# Mutating a Minibinder Against Hypoxic Response Protein 1, Round by Round

The target is hypoxic response protein 1, and the binder is a 77-residue minibinder.

Target sequence: MKIRDVMTRDVHLARPGDTIQDVASRMARGGFGFVPVADGDRLIGTITDRDIVVRALATGAAPSATVVEFITRDAQTVLDTDDLKVVLDLMGSKQIRRAPVVDKNGRVVGVVSLGDLSTRVKEKYAGETLESISR

Starting binder sequence: QEEDDITFAKAFRMAIRHVLSRMDKRDDEDEEWAGFMLVLFMWWFLMKYAKKLSKETAAYIRRMLRKLIKELAKKDQ

Structure prediction before any mutation:
């Protein structure tokens, strides 16, 4: 099972020049807290609801300040072709709850969460158990 | 009056309801996540409805939001 089979494809991207007001309002209205930031095809970092509050709002940044000022630049990524179990182990060991999914060219094609991966593993085991019982 | 339609209590209840509805989708999540999302929702709400709030109500909400932001930022250390 590959990451591309389970990842969220409806990715909420931001551009480096987007304002924190725009990104924060999208998070609040949409109920998501993790946004990859890309310059064209190139992922340059990530930003979370926590980052906006702690790095921008708490330090008095104007609503017009750009998101690029506050991103995490060395964000861990995973490939859409990576094995689900390998990614689950990686995210667990690095204590990562969400990661951008990139293709071989570095283009963001999805987002994956530790919770979603754990759920898919549980569904696989439950399906295998049911199949064994039916014998 | 516009301020009767958009009171602090109504805005606060809407923000809490919104955050709680998202928590049901995020099992085993960090309790701090709810606080950060509440701040962002209240900040967005203030920006959208500032003209419909009385100056006193807007100032009060802004002051409380600032206090909550500072508290959350301290716990992040």
């Amino acid at each position: 099972m590959k990451i591309r089979d389970v990842m969220t494809r409806d990715v909420h991207l931001a551009r480096p020049g987007d304002t924190i007001q725009d990104v924060a309002s999208r998070m609040a209205r949409g109920g998501f807290g993790f946004v990859p930031v890309a310059d064209g095809d190139r992922l340059i970092g990530t930003i979370t609801d926590r980052d906006i509050v702690v790095r921008a709002l708490a330090t008095g940044a104007a609503p017009s300040a750009t998101v690029v000022e506050f991103i995490t630049r060395d964000a861990q990524t995973v490939l859409d072709t990576d094995d689900l179990k390998v990614v689950l182990d990686l995210m667990g060991s690095k204590q990562i709850r969400r990661a951008p999914v990139v293709d071989k060219n570095g283009r963001v094609v999805g987002v994956v969460s530790l919770g979603d991966l754990s759920t898919r593993v549980k569904e696989k085991y439950a399906g295998e158990t049911l199949e064994s019982i039916s014998r | 009056q516009e301020e009767d339609d958009i009171t602090f209590a109504k805005a606060f209840r809407m923000a809490i309801r919104h955050v709680l509805s998202r928590m049901d989708k995020r099992d085993d999540e960090d309790e701090e996540w709810a606080g950060f999302m509440l701040v962002l929702f209240m900040w967005w709400f203030l920006m959208k409805y500032a003209k419909k709030l009385s100056k006193e109500t807007a100032a009060y909400i802004r002051r409380m939001l600032r206090k909550l932001i500072k508290e959350l930022a301290k716990k992040d250390q």

Every structure and ranking here is a computed prediction of binding; none of it was measured in an assay.

## 1. M14K/W33D

This round changes M14 on the binder's helix 1 to lysine and W33 on helix 2 to aspartate. The double mutant ranks higher than the starting design and becomes the working design. W33 only grazes the target's D49, whereas D33 forms a salt bridge with the target's R97. The likely benefit is charge: an acidic side chain suits an arginine better than a neutral indole does. M14 has no steady contact before or after the change, so its share is unclear. Elsewhere, the binder's M37 gains packing on the target's M27.

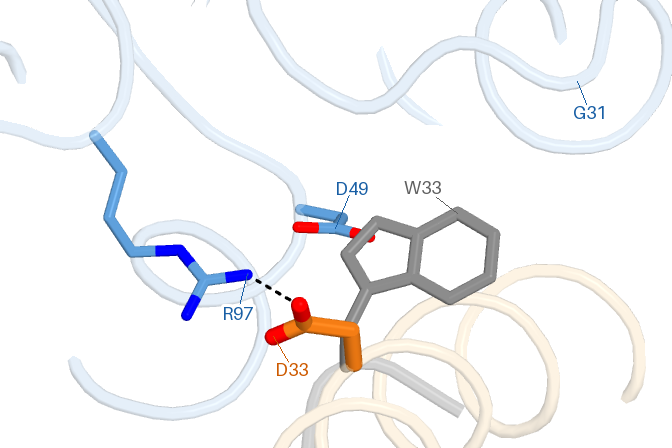
Close-up of W33D, with the old side chain in gray, the new one in orange and the target's G31, D49 and R97 in blue. These views use one predicted model apiece and draw its polar contacts as dashes; the text counts only contacts that most of the models share.

## 2. D33G/F36Q/Q77V

Two mutations fall on helix 2, D33G and F36Q, and the third, Q77V, is at the binder's C-terminal end. Together they are predicted to be strongly deleterious, and the working design stays as it was. G33 loses the salt bridge with the target's R97. Q36 still packs on D49 and R50 but no longer on V53 and V54, perhaps because a polar amide is a poorer partner for valines than a phenyl ring. Residue 77 touches nothing steadily in either version. New contacts from the binder's W44 to S25 and from its D76 to R50 do not make up the difference.

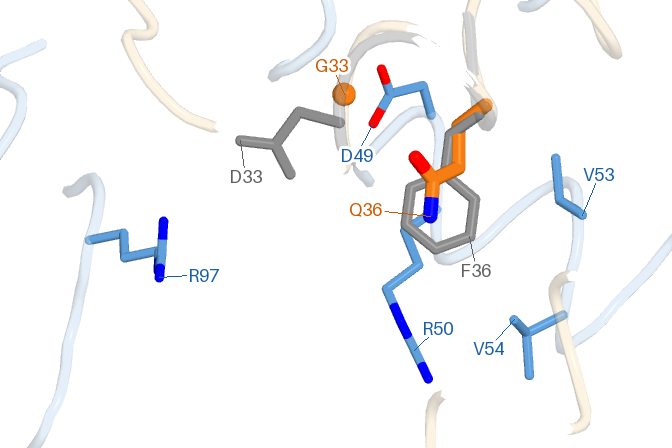
Close-up of F36Q and D33G beside the target's D49, R50, V53, V54 and R97.

## 3. I69K/Q77L

Here I69 on helix 3 becomes lysine, and Q77 becomes leucine. The modelled interaction gets far weaker, so neither mutation is kept. In the working design, I69 packs on the target's V53, L57 and A58, a greasy patch. The model no longer places the variant reliably, so any new contacts of K69 are unknown. A charged lysine is probably a poor match for those nonpolar neighbors. Q77 had no steady contact to lose.

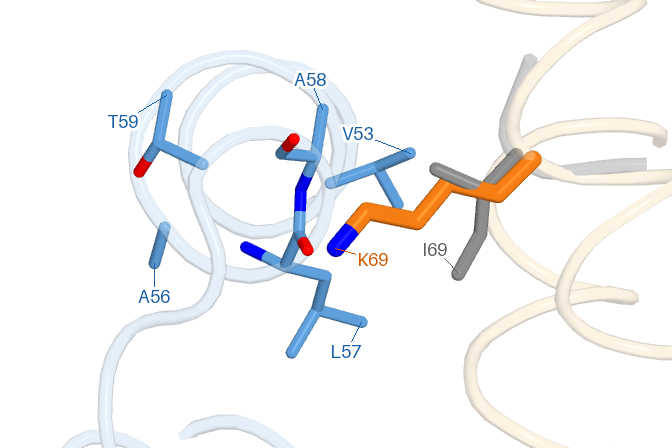
Close-up of I69K, laid onto the earlier design's pose, near the target's V53, A56, L57, A58 and T59.

## 4. F36Y/M37I/M47F

All three mutations are on helix 2: F36Y, M37I and M47F. The triple mutant ranks lower, and the working design is unchanged. Y36 keeps its packing on the target's D49, R50 and V53 but loses V54. I37 holds on to M27 and picks up D49, while giving up A28 and F32. F47 only brushes Q21, where M47 packed on both Q21 and P63. The added hydroxyl may make tyrosine less at home beside V54, but the round cannot say which mutation costs most.

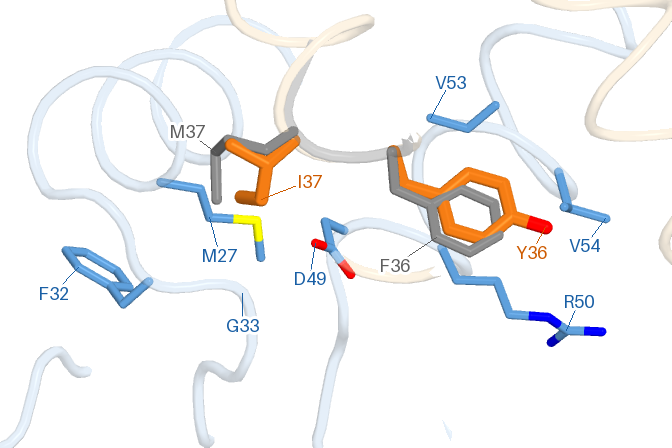
Close-up of M37I and F36Y with the target's M27, F32, G33, D49, R50, V53 and V54.

## 5. E29F/I69E/D76N

This round alters E29 on helix 2 and both I69 and D76 on helix 3. The combination is predicted to bind much worse and is dropped. Before the change, E29 pairs with the target's R97, D76 pairs with R50 and packs on V54, and I69 covers V53, L57 and A58. The variant has no dependable modelled pose, so its contacts cannot be read. Two acidic partners for arginines are neutralized while a negative charge enters a nonpolar patch, a plausible reason for the drop.

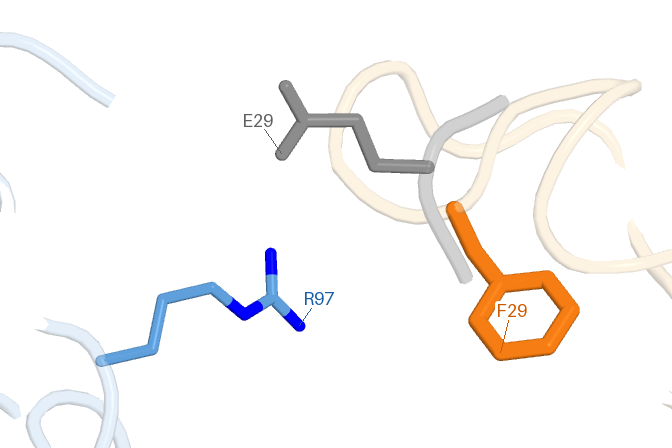
Close-up of E29F, laid onto the earlier design's pose, beside the target's R97.

## 6. E29R/D33L/L40F

Three helix 2 positions change: E29R, D33L and L40F. Predicted binding weakens sharply, and the working design stands. E29 and D33 both form salt bridges with the target's R97; arginine at 29 reverses the charge, and leucine at 33 removes it. L40 packs on A24, M27, D49, I52 and V53, and phenylalanine there is bulkier. The loss of charge pairing with R97 is a reasonable suspect, but the new pose is too uncertain to show what each residue does.

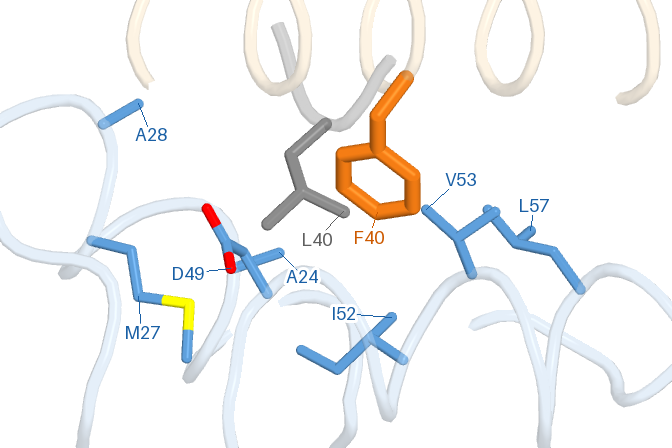
Close-up of L40F with the target's A24, M27, A28, D49, I52, V53 and L57.

## 7. D33E/W43L/D76V

D33 becomes glutamate and W43 becomes leucine on helix 2, while D76 becomes valine on helix 3. The triple mutant ranks far lower and is not carried forward. W43 packs on the target's I20, Q21, A24, L57 and P63, a broad contact that leucine, smaller and not aromatic, may not fill. D76V also removes the acid that pairs with R50. D33E keeps its negative charge, but with no reliable pose, its effect on R97 cannot be judged.

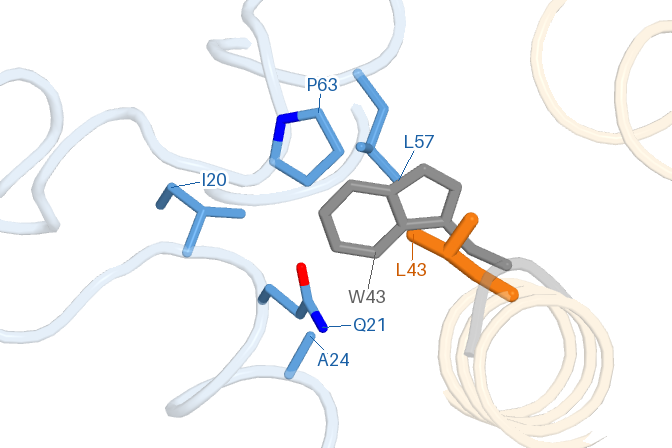
Close-up of W43L with the target's I20, Q21, A24, L57 and P63.

## 8. V39R/L40E/Q77N

Neighboring helix 2 residues V39 and L40 become arginine and glutamate, and Q77 becomes asparagine. The set is predicted to be strongly deleterious, so the working design remains. The binder now sits differently on the target. R39 gains a salt bridge with D49 and packs on M27, A28 and F32, yet E40 has no steady contact where L40 packed on A24, M27, D49, I52 and V53. A charged side chain is probably ill suited to that largely nonpolar site. Residue 77 is idle throughout.

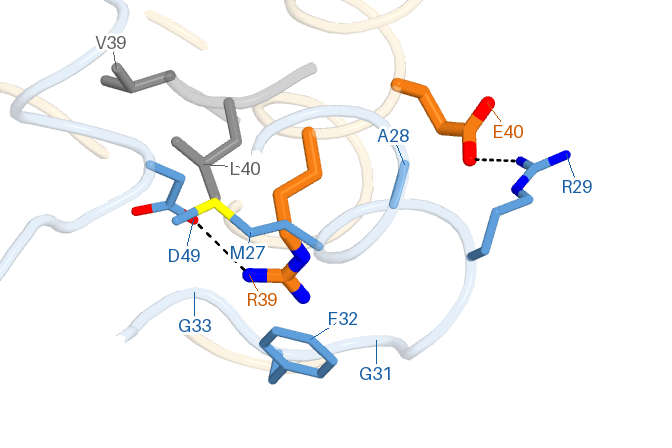
Close-up of V39R and L40E, the old binder laid onto the new pose, near the target's M27, A28, R29, G31, F32, G33 and D49.

## 9. E29P/W43F/I69V

The mutations are E29P and W43F on helix 2 and I69V on helix 3. This version is predicted to bind worse, and the working design is retained. P29 barely reaches the target's R97, and its lack of charge offers a simple explanation for the lost salt bridge. The backbone of the binder's E31 does gain a hydrogen bond to R97. F43 keeps Q21, A24, L57 and P63 but loses I20. V69 keeps all of I69's partners, while M37 loses M27.

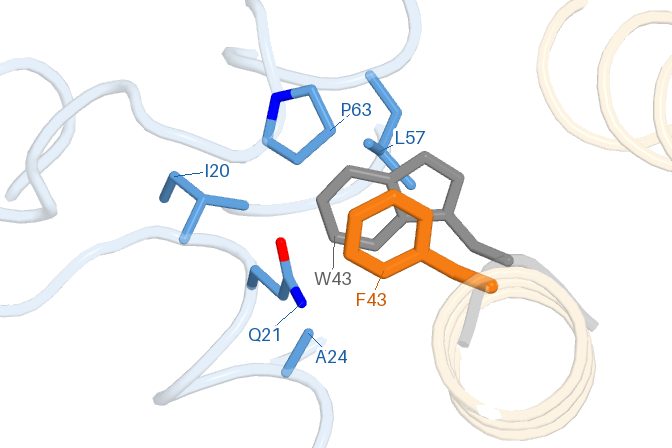
Close-up of W43F with the target's I20, Q21, A24, L57 and P63.

## 10. E29K/F36G/F41Y

Helix 2 takes three mutations: E29K, F36G and F41Y. The modelled interaction becomes much weaker, and none of them is kept. E29 pairs with the target's R97, so lysine puts like charge near an arginine. F36 packs on D49, R50, V53 and V54, and glycine has no side chain to replace it. Losing that bulk may matter, though the round does not separate the effects. F41 merely skims A28 beforehand, and the variant's own contacts are not reliably modelled.

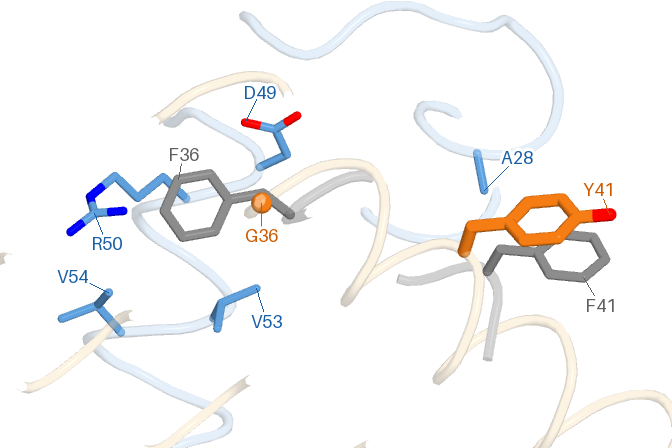
Close-up of F36G and F41Y with the target's A28, D49, R50, V53 and V54.

## 11. W44D/M47Q/A73V

W44 and M47 on helix 2 become aspartate and glutamine, and A73 on helix 3 becomes valine. The triple mutant ranks higher and is the new working design. W44 packed on the target's S25 and R29; D44 packs on S25 and hydrogen-bonds to it. Q47 keeps Q21 but loses P63, and V73 packs on V54, which A73 only skimmed. A polar side chain at 44 plausibly suits the serine. The binder's K48 also gains a hydrogen bond to S25, though it lies near the like-charged R29. In exchange, I69 loses L57 and D76 loses its packing on V54.

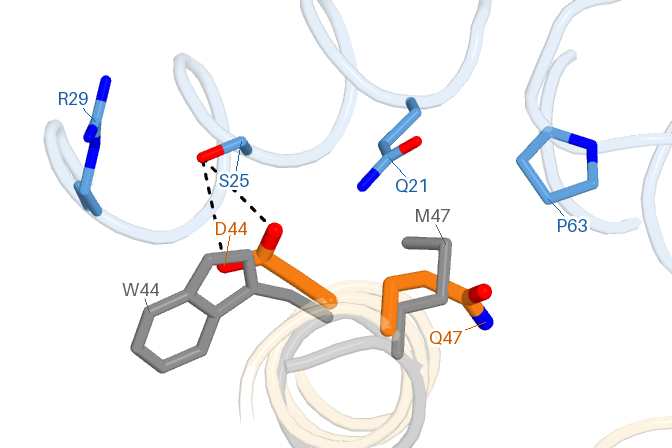
Close-up of W44D and M47Q with the target's Q21, S25, R29 and P63.

## 12. E32M/L40I/W43F

All three changes are on helix 2: E32M, L40I and W43F. They are jointly predicted to be beneficial, and the result becomes the working design. I40 still packs on the target's A24, D49 and I52, gaining A28 while losing M27 and V53. F43 keeps Q21, A24, L57 and P63 without I20, so a smaller aromatic ring seems able to serve here. Residue 32 has no steady contact before or after. Nearby, M37 trades M27 for G31, D44 adds A28, and Q47 adds P63.

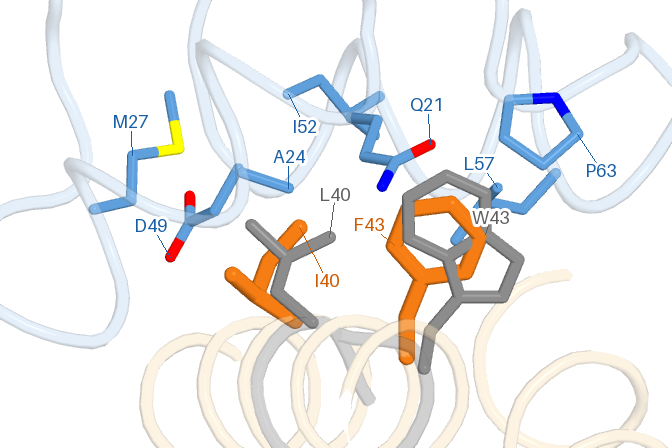
Close-up of L40I and W43F with the target's Q21, A24, M27, D49, I52, L57 and P63.

## 13. E29L/F36T/V39W

Helix 2 is altered at E29, F36 and V39, which become leucine, threonine and tryptophan. The new version ranks far lower, leaving the working design in place. E29 packs on and pairs with the target's R97, F36 packs on D49, R50, V53 and V54, and V39 packs on V53. Threonine is smaller and more polar than phenylalanine, so it probably covers the valines less well. Tryptophan is much larger than valine, but without a trustworthy pose its fit remains unknown.

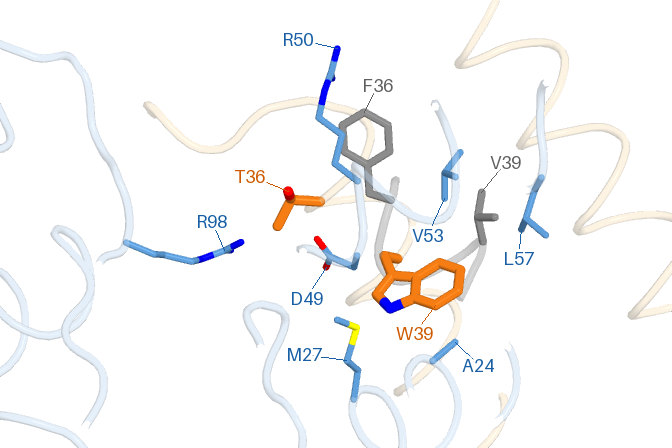
Close-up of F36T and V39W with the target's A24, M27, D49, R50, V53, L57 and R98.

## 14. D33Y/I40T

Two helix 2 mutations are tried together, D33Y and I40T. The pair is predicted to weaken binding greatly, and the working design does not change. Y33 still engages the target's R97, by packing and a hydrogen bond, but without a salt bridge. T40 retains only D49, where I40 also packed on A24, A28 and I52. Threonine's smaller, more polar side chain likely offers those residues less. M37 also loses D49, and D44 loses A28.

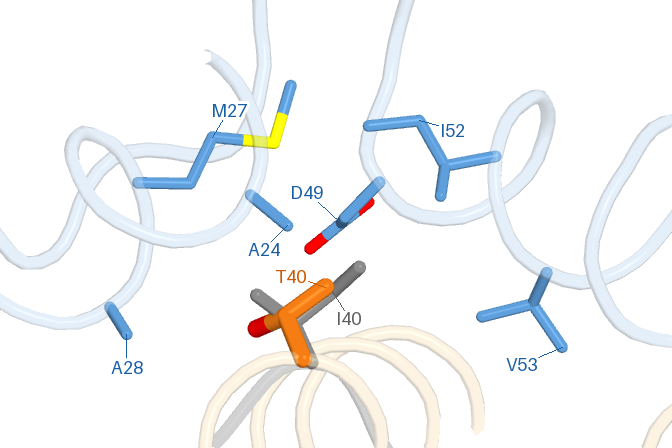
Close-up of I40T with the target's A24, M27, A28, D49, I52 and V53.

## 15. F36Y/D44L/I69L

F36 and D44 on helix 2 become tyrosine and leucine, while I69 on helix 3 becomes leucine. The combination is predicted to bind far worse and is set aside. Y36 again loses the target's V54. L44 packs on A24 and S25 but drops A28 and the hydrogen bond to S25, which its nonpolar side chain cannot make. L69 exchanges V53 for L57 and keeps A58. M37 swaps G31 for A28, I40 loses A28, and F43 loses A24.

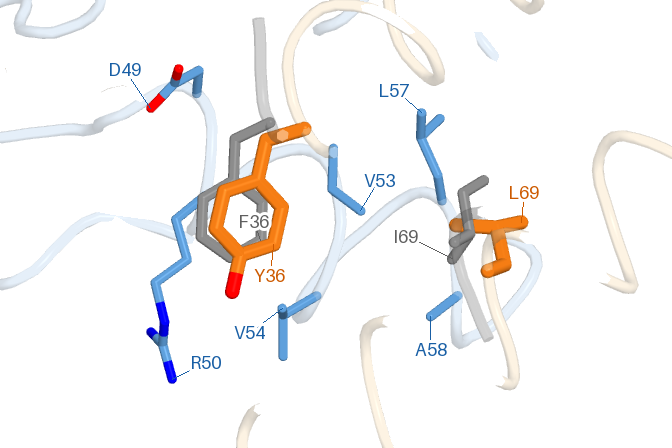
Close-up of F36Y and I69L with the target's D49, R50, V53, V54, L57 and A58.

## 16. E31A/M37Q/K48Q

The helix 2 mutations are E31A, M37Q and K48Q. The triple mutant ranks higher and replaces the working design. Residue 31 has no steady contact in either version. M37 packed on the target's G31, F32 and D49, while Q37 just grazes D49. Q48 sits lightly against S25 and R29, giving up K48's hydrogen bond to S25 but also its like charge near R29. That relief may help; otherwise the contacts mostly show losses and do not explain the gain.

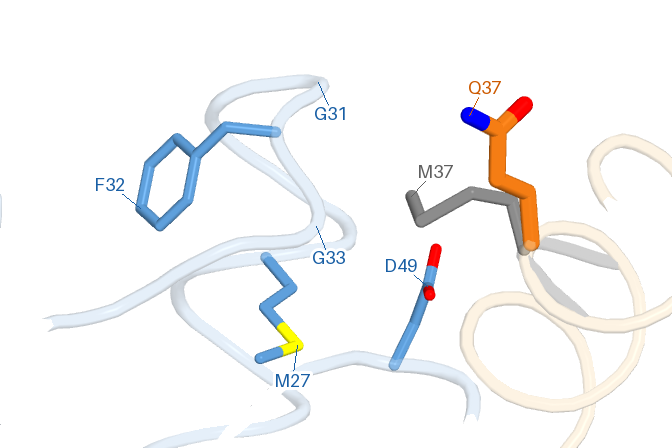
Close-up of M37Q with the target's M27, G31, F32, G33 and D49.

## The final design

The design from round 16 is the overall best, and it ranks far higher than the starting design.

Final binder sequence: QEEDDITFAKAFRKAIRHVLSRMDKRDDEDAMDAGFQLVIFMFDFLQQYAKKLSKETAAYIRRMLRKLIKELVKKDQ

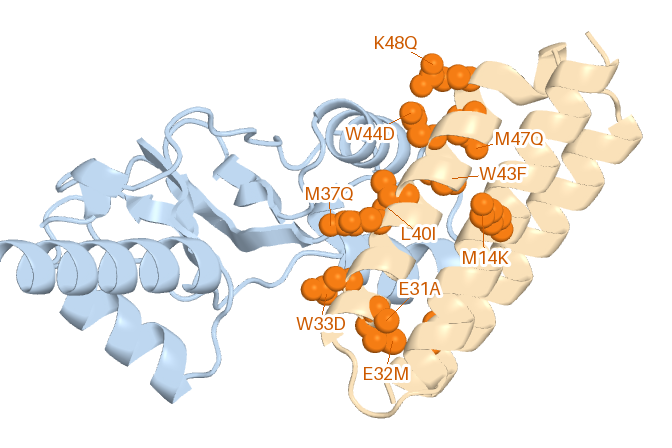
The whole final complex, with the target in pale blue, the binder in pale orange and the side chains that differ from the start as orange spheres.

## What this target wants from a binder

The predictions favor a nonpolar core on helix 2, supported by helix 3. Position 36 is best left as phenylalanine, packed on the target's D49, R50, V53 and V54; every round that replaces it ranks lower, though always alongside other mutations. Position 40 favors leucine or isoleucine against A24, D49 and I52, while phenylalanine, glutamate and threonine all appear in losing combinations. Position 43 favors an aromatic near Q21, A24, L57 and P63. Phenylalanine appears in both a losing and a winning set, so its own effect is unsettled. V39 and I69 are best kept as modest nonpolar residues facing V53, with I69 also meeting A58; even similar replacements at 69 sit in losing rounds.

Around this core, the predictions favor matched charge and polarity. Aspartate at 33 suits R97, aspartate at 76 suits R50, and keeping glutamate at 29 appears prudent. Aspartate at 44 suits S25, and glutamine at 47 can pack on Q21 and P63. Valine at 73 can reach V54.

The things to avoid are charged side chains in the nonpolar patch and positive charge near R97 or R29. Contact lists also have limits: glutamine at 37 belongs to a winning set despite touching little. Since nearly all these mutations were tested in groups, each preference is a lead to test singly, not a settled rule.